A nanobody against activating signal cointegrator 1 complex subunit 3

The surface this nanobody covered was made of a short helix near the start of the target chain, the face of a beta sheet and the loops around them. Greasy side chains lay at its center and charged ones along its edge. The target was a Rhabditida protein, possibly just one domain of it, identified by orthology as activating signal cointegrator 1 complex subunit 3.

Target: MELSQMLTQAMYTNESYMKQIPHCTPALLERCNEKKVSTVFDLLDLEDDVRSELLQMNAEQMLNVAKFCNNYPSIEVEYRIENDGTVNIGDTVSVSVEMDRDNDQNGMAPPVIAPLFPQKRKEEGWWLVIGDSATNSLFSIKRLTVHQKAKMTLDFTAQNAGKMNYKLYFICDSYLGVDQEFDLKFRVEEPGRSRKRPRDED

Starting nanobody: QVQLQESGGGLVQAGGSLRLSCVASGRITNSDLMVWFRQAPGKERKFVAAIAGGVTEYAESVKGRFTISRDNAKNTVHLQMNSLKPEDTAVYYCHSGNLDTGESYWGKGTQVTVSS

All structures here were computed, and every change in binding was a prediction rather than a measurement. Numbering runs sequentially along each chain, not by an antibody scheme. Mutations were always in the nanobody, and each round was compared with the parent, the best design up to then.

At the start, the nanobody's V35, F47 and A50 lay against target W127, and its L33 and L99 met the helix. Framework K46 formed a salt bridge with target E123.

Round 1 combined V35T, V55I, E57G and G97E, for a large predicted loss. No reliable pose emerged. In the parent, E57 had rested on target I141 and K142 and hydrogen bonded to the R143 backbone. Glycine could do none of that, though any of the four mutations may have contributed.

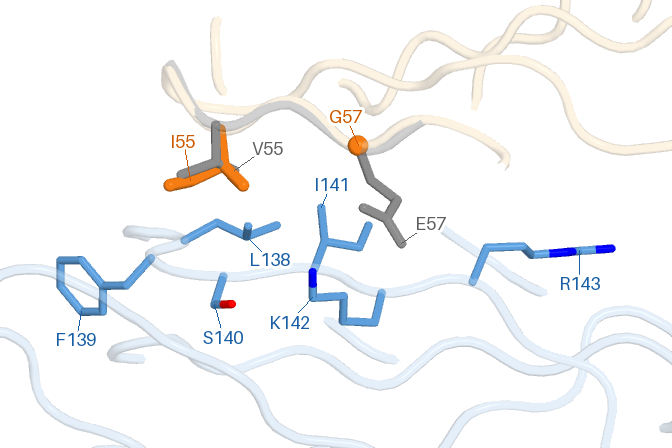
V55I and E57G overlaid on the parent's pose near target L138 to R143, with old side chains gray, new ones orange and target residues blue. The close-ups each come from a single predicted structure, whose polar contacts are dashed; the text counts only contacts that most of the models share.

Round 2, A52Y with L99F, ranked far worse and could not be placed with confidence. A52 had sat against target L138, and L99 against M1, L3 and M6. Two aromatic rings may have been too bulky for those spaces.

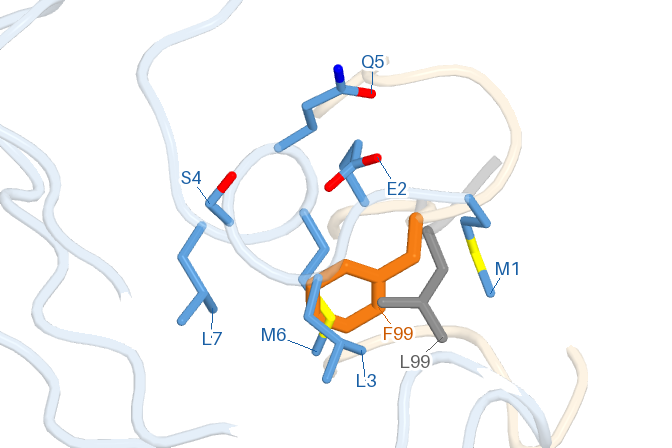
L99F on the parent's pose, beside target M1 to L7.

With L33R and E57D in round 3, predicted binding was sharply reduced. The pose was again uncertain. Arginine brought a charge to where leucine had touched the target's oily M6, L7 and I141, while aspartate shortened the reach of position 57.

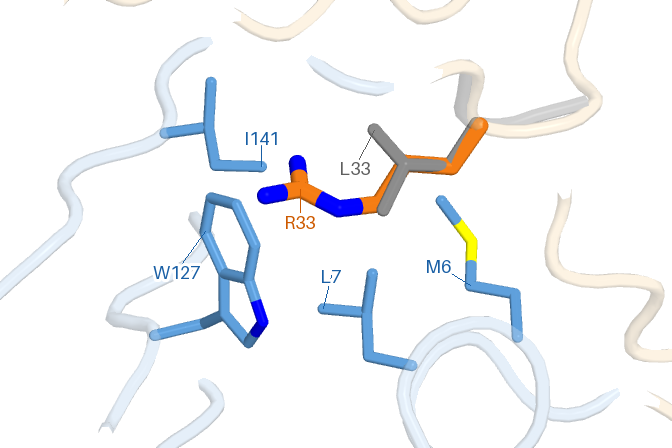
L33R on the parent's pose, among target M6, L7, W127 and I141.

Round 4 paired G53K with D100R and gave a predicted gain. D100 had only grazed target M1, whereas R100 lay against T8, and K53 made little contact. The nanobody shifted, bringing V55 onto target S140 and taking L33 off M6. Replacing an acid near target D179 may have helped, but neither mutation was tested alone. This became the parent.

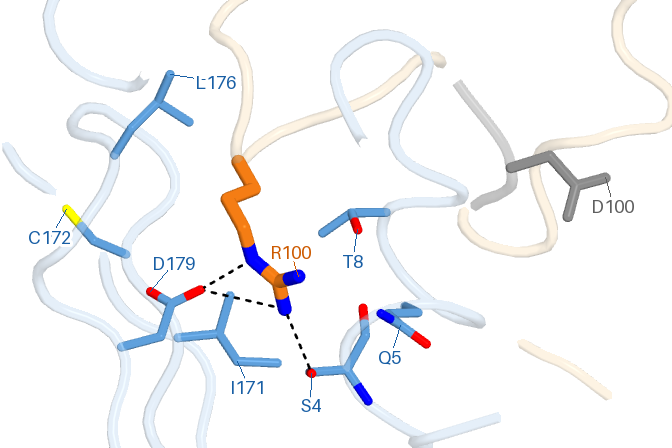
D100R near target T8, L176 and D179, with the old binder overlaid on the new pose.

In round 5, E57L and R100D ranked far worse. The variant had no dependable pose. Leucine could not keep the salt bridge that E57 now made with target K142, and R100D removed the arginine that had reached T8.

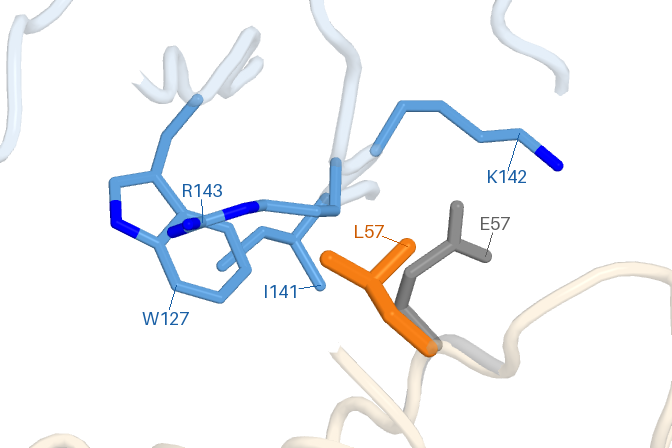
E57L on the parent's pose, by target I141, K142 and R143.

Round 6 tried D32L, L33Y, E57V and T101N, and was predicted to bind much worse. Its placement was unresolved. D32 and T101 had hardly touched the target, so likelier causes were the loss of E57's polar contacts or a tyrosine hydroxyl where L33 had met target W127.

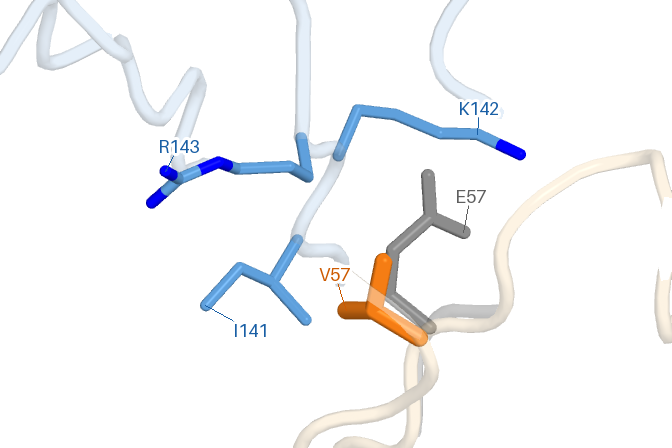
E57V on the parent's pose, facing target I141, K142 and R143.

L99I, T101V and S104M improved predicted binding in round 7. As the pose moved, position 99 left target W127 for D173, and V101 brushed F117 and L176. M104 settled on target F117, where serine had made no lasting contact. Extra nonpolar surface in CDR3 plausibly suited these loops, and all three mutations were carried forward.

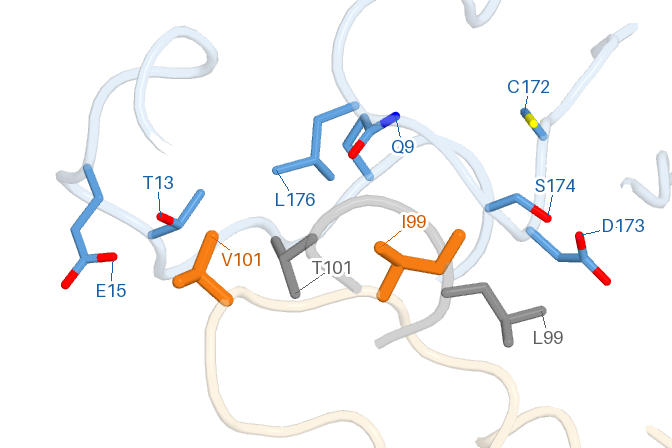
L99I and T101V near target E15, D173 and L176.

Round 8 brought T56I, N98S and I99L, and a predicted loss. In a shifted pose, L99 left target D173 for M6, W127, I141 and I171, and S98 hydrogen bonded to the T8 backbone. I56 made no lasting contact, and L33 came off target W127. That lost packing may have outweighed the additions, and the parent stayed.

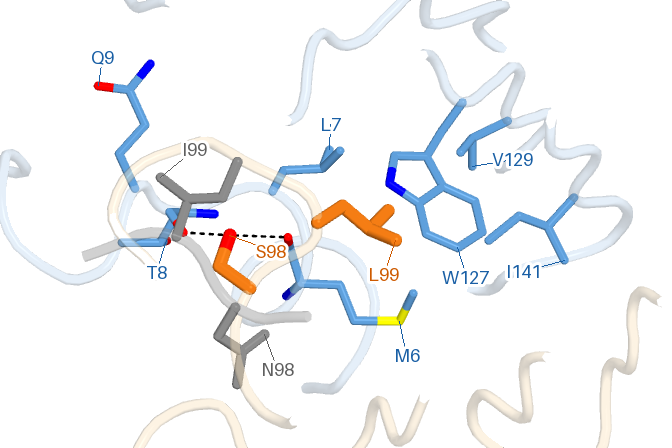
I99L and N98S near target M6, T8 and W127, with the old binder overlaid on the new pose.

Round 9, E57I plus R100W, ranked far worse. No convincing pose was found. Isoleucine lacked the carboxylate that had bonded to the target's R143 backbone, and tryptophan may have fitted poorly where R100 had touched A10.

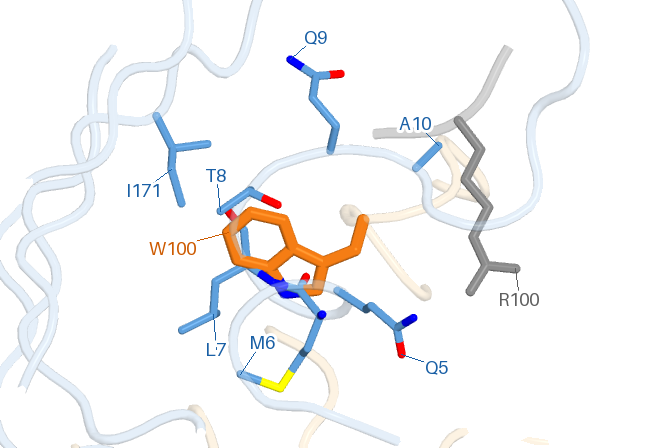
R100W on the parent's pose, alongside target Q5 to A10.

A large predicted loss followed E57L, I99P, R100D and M104D in round 10. The pose could not be trusted. Besides removing E57, these mutations put an acid in place of the methionine on target F117, and a proline that may have distorted CDR3.

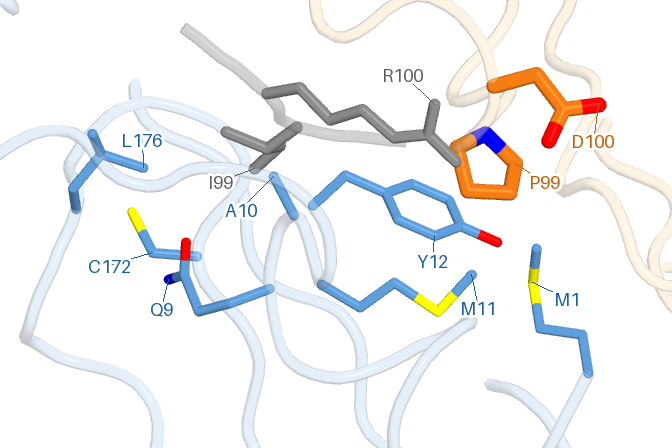
I99P and R100D on the parent's pose, near target A10, Y12 and L176.

Round 11 used V55R, I99P, R100D and G102D, and predicted binding fell steeply. Here too the placement was unclear. V55 had covered target L138, S140 and I141, a mostly nonpolar patch ill suited to arginine, and new acids in CDR3 may have been repelled by target D173.

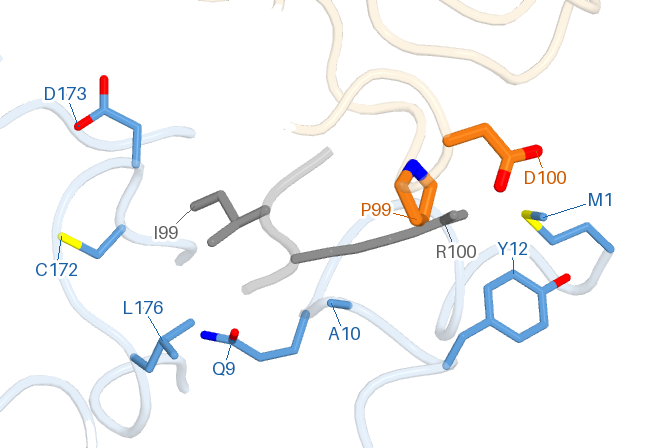
I99P and R100D on the parent's pose, near target Q9, D173 and L176.

D32N, L33E and A50G, in round 12, ranked much worse. The complex never settled on a clear pose. L33 and A50 had both touched target W127, so a charge at one and no side chain at the other probably left that ring poorly covered.

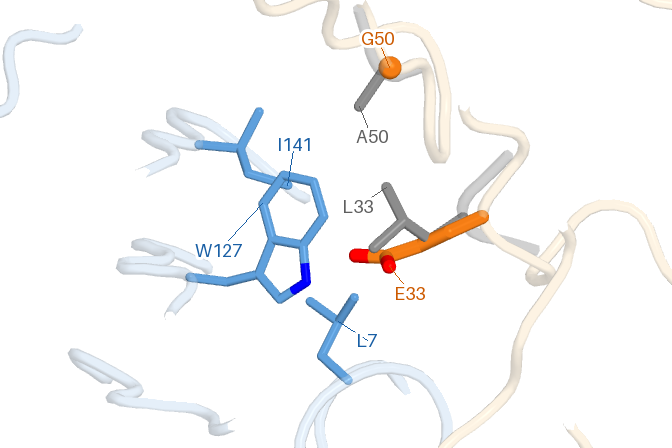
L33E and A50G on the parent's pose, by target L7, W127 and I141.

Round 13 made S31T, A50G and V55A, and was predicted to bind far worse. It gave no reliable pose either. S31 had touched target M6, and the other two mutations trimmed side chains lying on the sheet, which suggested that even small nonpolar groups counted there.

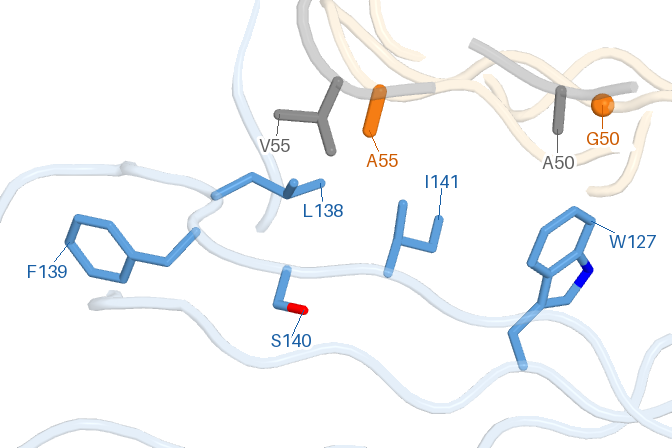
V55A and A50G next to target W127 and L138 to I141.

In round 14, S31K, L33F, I99L and R100F ranked better. The pose shifted, and F33 spanned target M6, L7, W127 and I141, where leucine had held only W127. F100 traded A10 for the target's F117 and L176. K31 lost contact with M6, but N30 hydrogen bonded to that residue's backbone, and position 99 stayed on D173. The two rings looked the likeliest source of the gain, though neither was isolated. This became the parent.

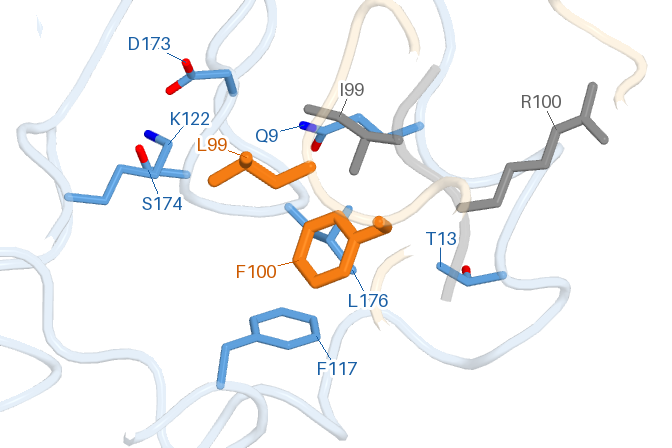
I99L and R100F near target F117, D173 and L176, with the old binder overlaid on the new pose.

Round 15, T29V with A50V, produced a predicted gain. V29 had no stable contact, while V50 kept target W127 and also reached I141, probably filling space that alanine had left. E57 lost its backbone hydrogen bond but regained the salt bridge to target K142. N98 made a backbone bond with target A10, and V101 came onto D173. Both mutations were kept.

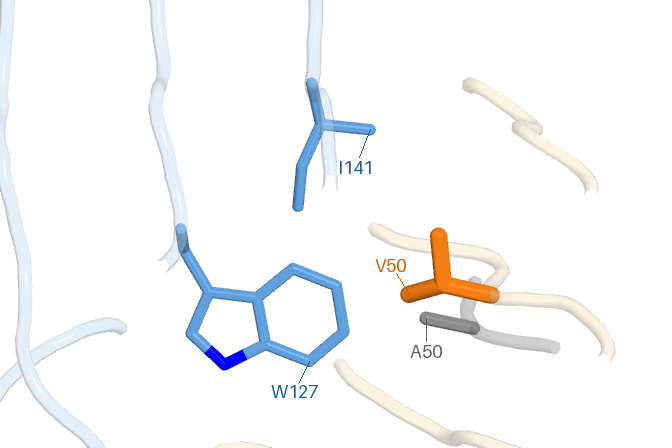
A50V against target W127 and I141.

Round 16 combined V35I, V50T, G102R and Y105R, for a large predicted loss. R102 hydrogen bonded to target Q20 and the backbones of D173 and S174, far beyond glycine's slight contact. I35 and T50 still touched W127, but T50 lost I141, R105 gave up tyrosine's hold on M11, and F33 came away from L7, W127 and I141. New bonds at the edge apparently could not pay for a loosened center.

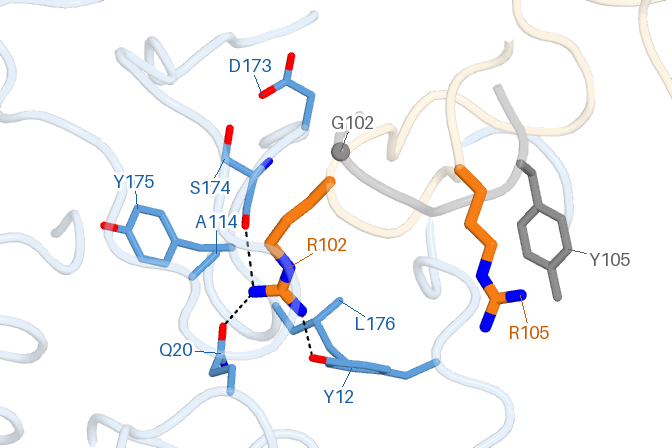
G102R and Y105R near target Y12, Q20, D173 and S174.

The best design came from round 15. It ranked far better than the start, with a confidently predicted interface, and carried T29V, S31K, L33F, A50V, G53K, D100F, T101V and S104M.

Final nanobody: QVQLQESGGGLVQAGGSLRLSCVASGRIVNKDFMVWFRQAPGKERKFVAVIAKGVTEYAESVKGRFTISRDNAKNTVHLQMNSLKPEDTAVYYCHSGNLFVGEMYWGKGTQVTVSS

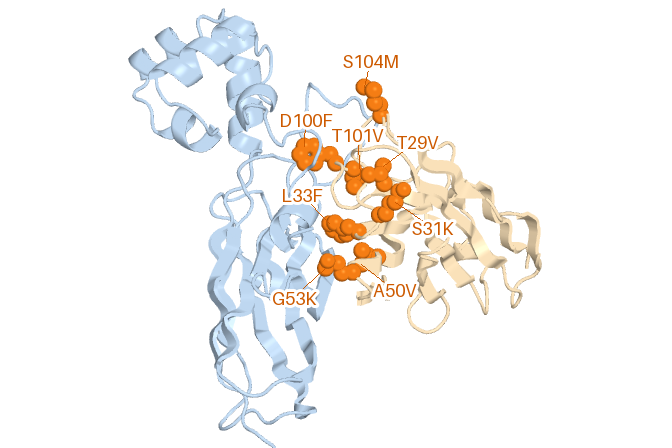
The final complex, with the target pale blue, the nanobody pale orange and side chains that differ from the start as orange spheres.

The predictions favored close nonpolar cover of target W127 and I141, supplied by the nanobody's F33, V35, F47 and V50, with V55 on the neighboring strand residues L138 to S140. They also favored phenylalanine at nanobody position 100, against target Y12, F117, Y175 and L176, with V101 alongside and Y105 on target M11. At the edge, nanobody E44, K46 and E57 paired with target R121, E123 and K142, and every variant that replaced E57 ranked far worse.

Because mutations always came in groups, the cautions are inferences. The predictions argued against a charge or hydroxyl at position 33, glycine or threonine at 50, proline at 99, a return to aspartate at 100, and any new peripheral contact that costs packing on target W127.